Engineer: The target is a nitroreductase domain-containing protein from Lactobacillaceae, and the sequence may be just one domain of it. The binder is a 92-residue minibinder.
Target sequence: MEDPILARHAVRSFQSTKPSSADIDQLIAAFQAAPCGMGQNEITQGVVVESDEFLQKVEMATNNAAYGAPLIFVIATKDGSEFGDRNASVAAENVLIEATRLGLGSVYVMSGAISLSEHPDLVQQLGIDDGYSPKVIVPIGKATEAYTPTDRSHRYKLIRR
Starting binder: SKIKLSKKDKKKMLKYHKKAMKAFKKGDFVELYRQIARVMYILGMALIKDEEKYKQTIELGDKIKAPGDGGEGDLEELKKLLEKLKEWIENN
Where on the target does the binder sit?

Analyst: On a surface built from two helical stretches, M60 to T62 and M110 to E118, plus nearby loops containing R12, N63 to Y67, Y108, V109 and H119. It is a mixed site: polar asparagines and serines, some greasy patches, a positive charge at R12 and a negative one at E118. The binder uses two helices. On helix 2, R34 and R38 form salt bridges with E118, Y33 lies against M110 and S111, and Y41 covers A61 and H119. On helix 3, I58, D62, K65 and D69 face the loops. All of this, poses and rankings alike, comes from structure prediction; nothing here has been measured.

Engineer: Start with K65R on helix 3. Is the interaction with the target likely to be reinforced?

Analyst: Yes, likely reinforced, and by a large predicted margin. K65's side chain hydrogen-bonds to the backbone of N63 and touches S111. R65 keeps both and adds a hydrogen bond to N63's side chain and contact with A65. A plausible reason is that arginine keeps the positive charge but has more hydrogen-bonding groups. R65 is carried forward in the current lead.

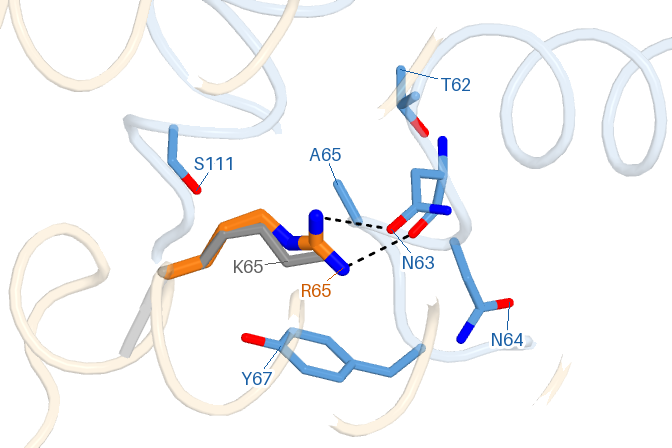
Close-up of K65R, with the old side chain gray, the new one orange and target residues T62, N63, N64, A65, Y67 and S111 blue. Here and below, any dashes link polar atoms that lie close in one sampled model; only those that persist from model to model count as bonds in the text.

Engineer: Same position, now R65Y. Is the binder weaker or stronger?

Analyst: Weaker, and predicted to be much weaker. Y65 still rests on S111, but both hydrogen bonds to N63 and the contact with A65 are gone. Probably the aromatic ring can't stand in for arginine's charged, polar end beside an asparagine. The lead keeps R65.

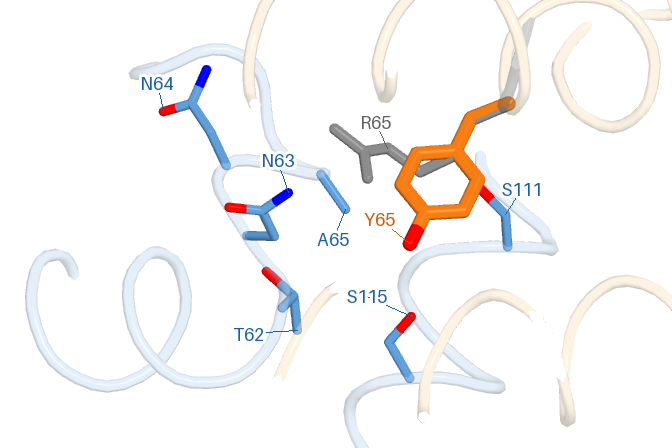
Close-up of R65Y with target residues T62, N63, N64, A65, S111 and S115.

Engineer: One helical turn along is D69. Is binding preserved in the D69Y variant?

Analyst: No, it's reduced in the prediction. D69's side chain hydrogen-bonds to S111 and to the backbone of M110 and S111, and it also packs against V109. Y69 has only a faint touch on R12, and Y33 loses M110 as well. The likely cost is swapping a compact, charged group for a bulky ring that makes none of those hydrogen bonds. D69 stays.

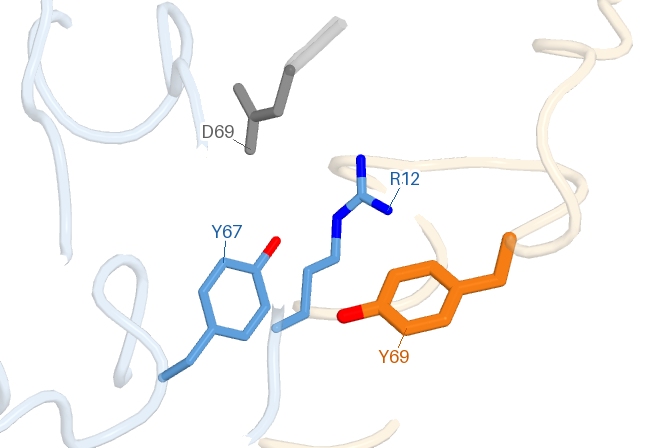
Close-up of D69Y, the old binder laid onto the new pose, with target residues R12 and Y67.

Engineer: What about A66Y, next to R65? Does it confer improved recognition of the target?

Analyst: No, recognition is expected to worsen, and badly. A66 only grazes R12 and Y67, whereas Y66 packs properly against R12. The neighbors pay for it: R65 loses its bond to N63's side chain, though it picks up one to N64's backbone, D69 loses V109, and Y33 loses M110. The new ring's size may be what disturbs them. The variant is dropped.

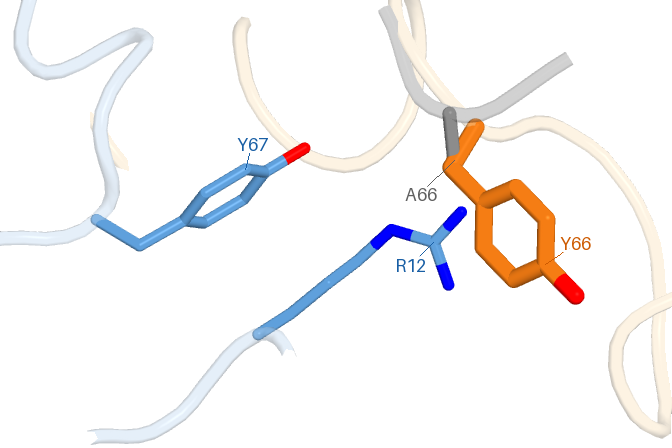
Close-up of A66Y with target residues R12 and Y67.

Engineer: Now a pair at the start of helix 3, T57S + G61P. Is it an improvement over the current lead?

Analyst: No, it's a step backward, a large one by prediction. T57 hydrogen-bonds to N63, but S57 has no steady contact even though it also carries a hydroxyl. G61 only brushes N63, and P61 doesn't reach the target. R65 loses its bond to N63's side chain, while M40's backbone gains one there. Proline often fits poorly inside a helix, so P61 is a reasonable suspect, but the two edits aren't separated. Neither is kept.

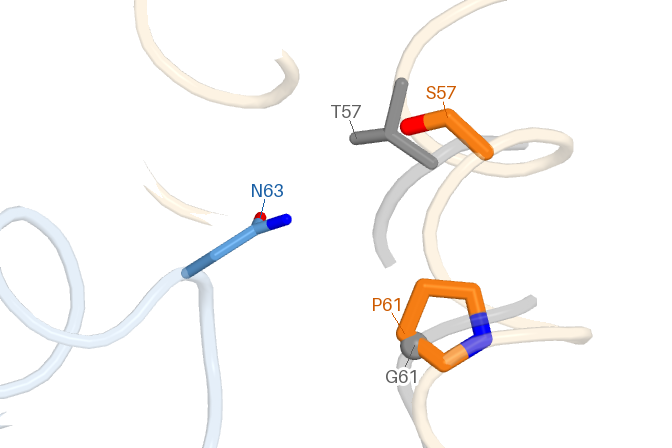
Close-up of T57S + G61P with target residue N63.

Engineer: Back to 69 with something small and polar: D69T. Affinity-enhancing, affinity-reducing or affinity-neutral?

Analyst: Affinity-reducing, as modelled. T69 holds on to V109 and hydrogen-bonds to R12 through both its side chain and its backbone. It loses the bonds to M110 and S111, and Y33 again loses M110. Being polar doesn't seem to be enough here; threonine lacks aspartate's negative charge. D69 remains in the lead.

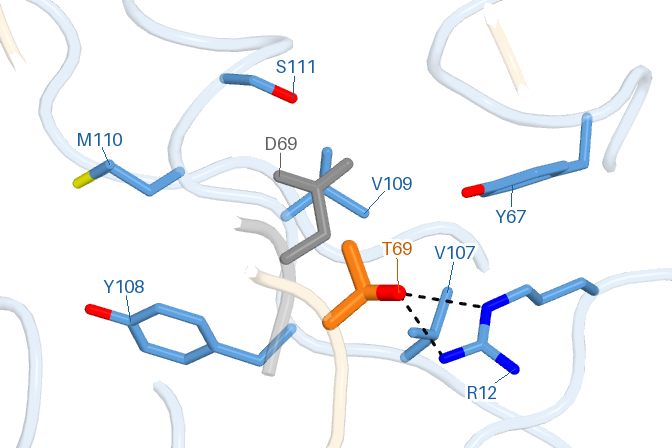
Close-up of D69T with target residues R12, Y67, V107, Y108, V109, M110 and S111.

Engineer: I58V is a gentler edit. Is the interaction likely to be reinforced?

Analyst: No, likely left as is. I58 packs on N64, and V58 packs on both N63 and N64. Both side chains are greasy and close in size, which fits a predicted tie. With no gain, the lead keeps I58.

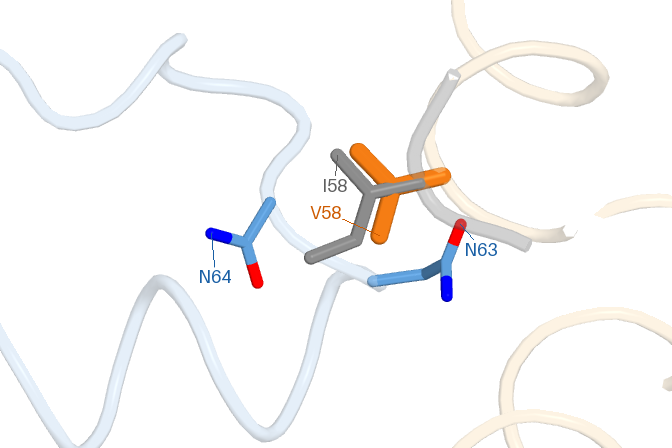
Close-up of I58V with target residues N63 and N64.

Engineer: Try a positive charge at 69: D69R. Weaker or stronger?

Analyst: Weaker, according to the predictions. R69 lies against R12, placing like charges close together, and the bonds to M110 and S111 vanish. D62 gains a hydrogen bond to Y67, but Y33 loses M110. Repulsion from R12 probably adds to the loss of aspartate's bonds. The lead is unchanged.

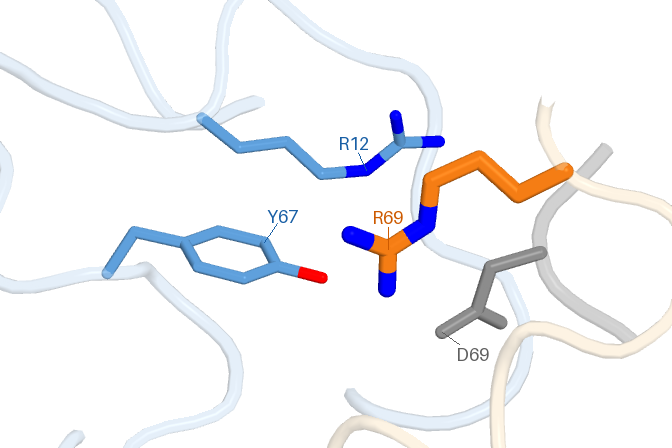
Close-up of D69R, the old binder laid onto the new pose, with target residues R12 and Y67.

Engineer: Next, R34A + E72L, one edit on helix 2 and one in a loop. Is binding preserved?

Analyst: No, it's reduced, and the predicted drop is large. R34 packs on E118 and forms a salt bridge with it; A34 just skims I114 and E118. E72 has only a light touch on T150 and R155, and L72 has none. Y33, R65 and D69 also lose contacts. Losing a charge pair is the likelier cause, but the edits arrive together, so that isn't proven. Both are discarded.

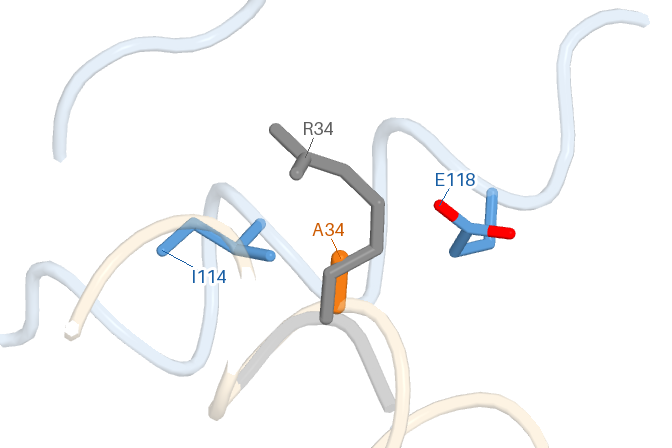
Close-up of R34A with target residues I114 and E118.

Engineer: Does Y41F, which removes just a hydroxyl, confer improved recognition?

Analyst: No; recognition is predicted to be unaffected. Y41 and F41 both pack on A61 and H119. The aromatic ring seems to do the work, and the hydroxyl has no listed bond to lose. Y41 stays in the lead.

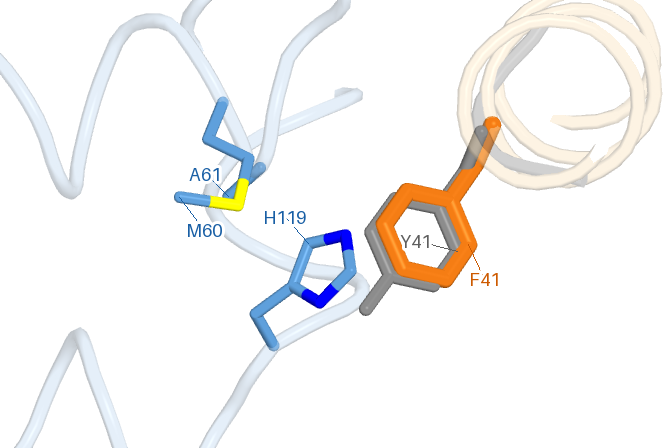
Close-up of Y41F with target residues M60, A61 and H119.

Engineer: I58V again, now as I58V + E72Q. Is that an improvement over the current lead?

Analyst: No, it's on par in the predictions. V58 again covers N63 and N64, and Q72 loses E72's faint touch on T150 and R155. That contact was so slight that its loss would be expected to matter little. The lead stays as it was.

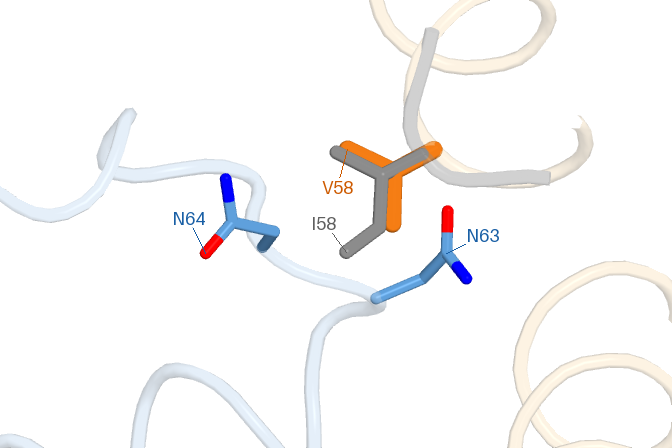
Close-up of I58V with target residues N63 and N64.

Engineer: A greasy side chain at 65, then: R65L. How would you categorise it?

Analyst: Affinity-reducing, with a large predicted loss. L65 keeps S111 but gives up A65 and both hydrogen bonds to N63, and D62 loses Y67. Leucine has no polar group to offer N63. R65Y lost the same bonds, so the two results agree. R65 is retained.

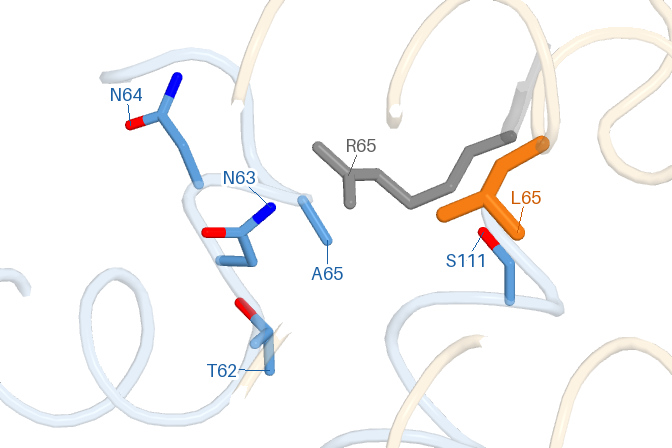
Close-up of R65L with target residues T62, N63, N64, A65 and S111.

Engineer: Y33H + I58L. Is the interaction likely to be reinforced?

Analyst: No, likely undermined, and severely. H33 keeps S111 but loses M110, while L58 gains N63 alongside N64. R65 loses its bond to N63's side chain, and D69 no longer packs on S111. The smaller, more polar histidine may suit M110 less well than tyrosine, but I58L isn't tested alone, so the blame can't be assigned. Neither edit is kept.

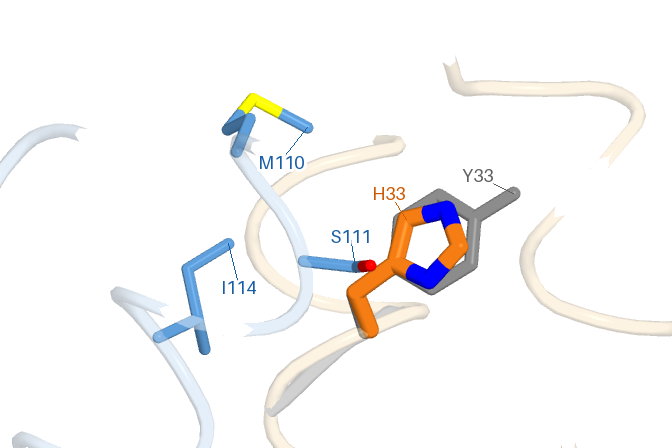
Close-up of Y33H with target residues M110, S111 and I114.

Engineer: D62N removes a charge and barely changes the size. Weaker or stronger?

Analyst: Stronger, by prediction, and N62 joins R65 in the current lead. Both D62 and N62 pack on Y67. R65 gains packing on N63, while Y33 loses M110. Those shifts are too small to explain the gain fully. Removing a negative charge might help, but that is a guess.

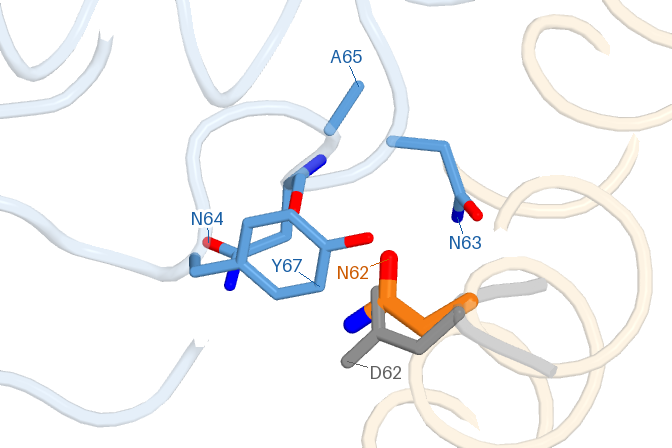
Close-up of D62N with target residues N63, N64, A65 and Y67.

Engineer: A66I + G68F puts two greasy side chains near the end of helix 3. Is binding preserved?

Analyst: Preserved and improved, the predictions say. A66 and G68 barely reach the target; I66 packs on R12 and F68 on M110. Y33 gains I114, I58 gains N63, and R34 has its salt bridge with E118. In exchange, T57 loses its bond to N63, R65 its packing there, and D69 its backbone bond to R12. Extra greasy surface is a plausible reason, though the edits' shares can't be split. Both enter the lead.

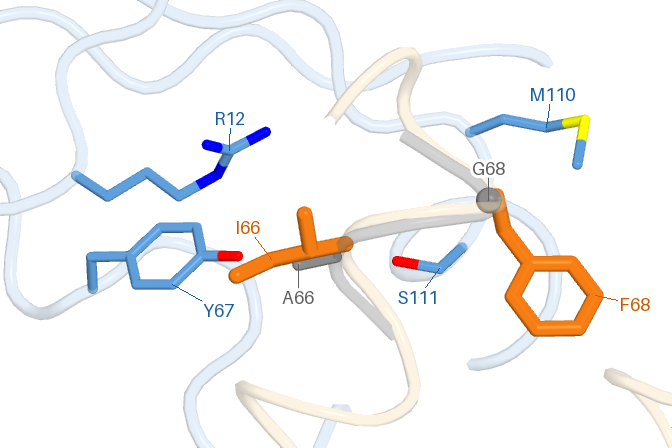
Close-up of A66I + G68F with target residues R12, Y67, M110 and S111.

Engineer: Which design comes out on top overall?

Analyst: This last one, carrying K65R, D62N, A66I and G68F. It is predicted to be far better than the starting binder.
Final binder: SKIKLSKKDKKKMLKYHKKAMKAFKKGDFVELYRQIARVMYILGMALIKDEEKYKQTIELGNKIRIPFDGGEGDLEELKKLLEKLKEWIENN

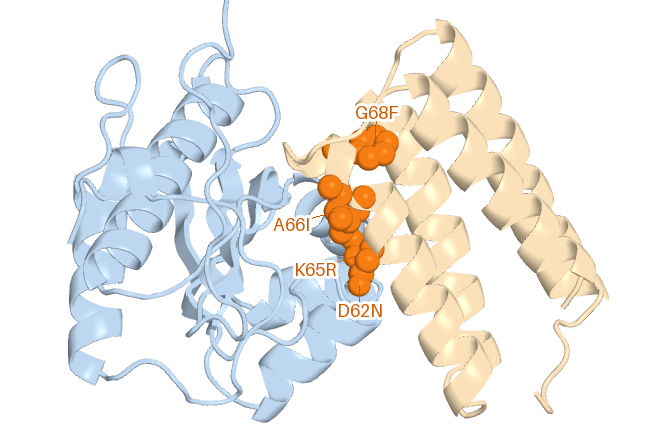
The whole final complex, target pale blue and binder pale orange, with the side chains that differ from the start as orange spheres.

Engineer: So what does this target want from a binder?

Analyst: The predictions favor arginine at 65, where it can hydrogen-bond to N63; lysine ranks lower, and tyrosine and leucine much lower. They favor aspartate at 69, bonded to M110 and S111, since tyrosine, threonine and arginine all fall behind. Asparagine beats aspartate at 62, for reasons the contacts leave open.

At 66 and 68, isoleucine and phenylalanine help as a pair, but tyrosine at 66 is best avoided. An aromatic ring suits 41, with or without its hydroxyl, and 58 accepts isoleucine or valine.

Keeping R34 opposite E118 and Y33 near M110, S111 and I114 looks prudent, as does leaving T57 and G61 alone. The evidence there is softer, because those edits were only tried in pairs. A37, R38, M40 and I48 also touch the target, but no variant tests them.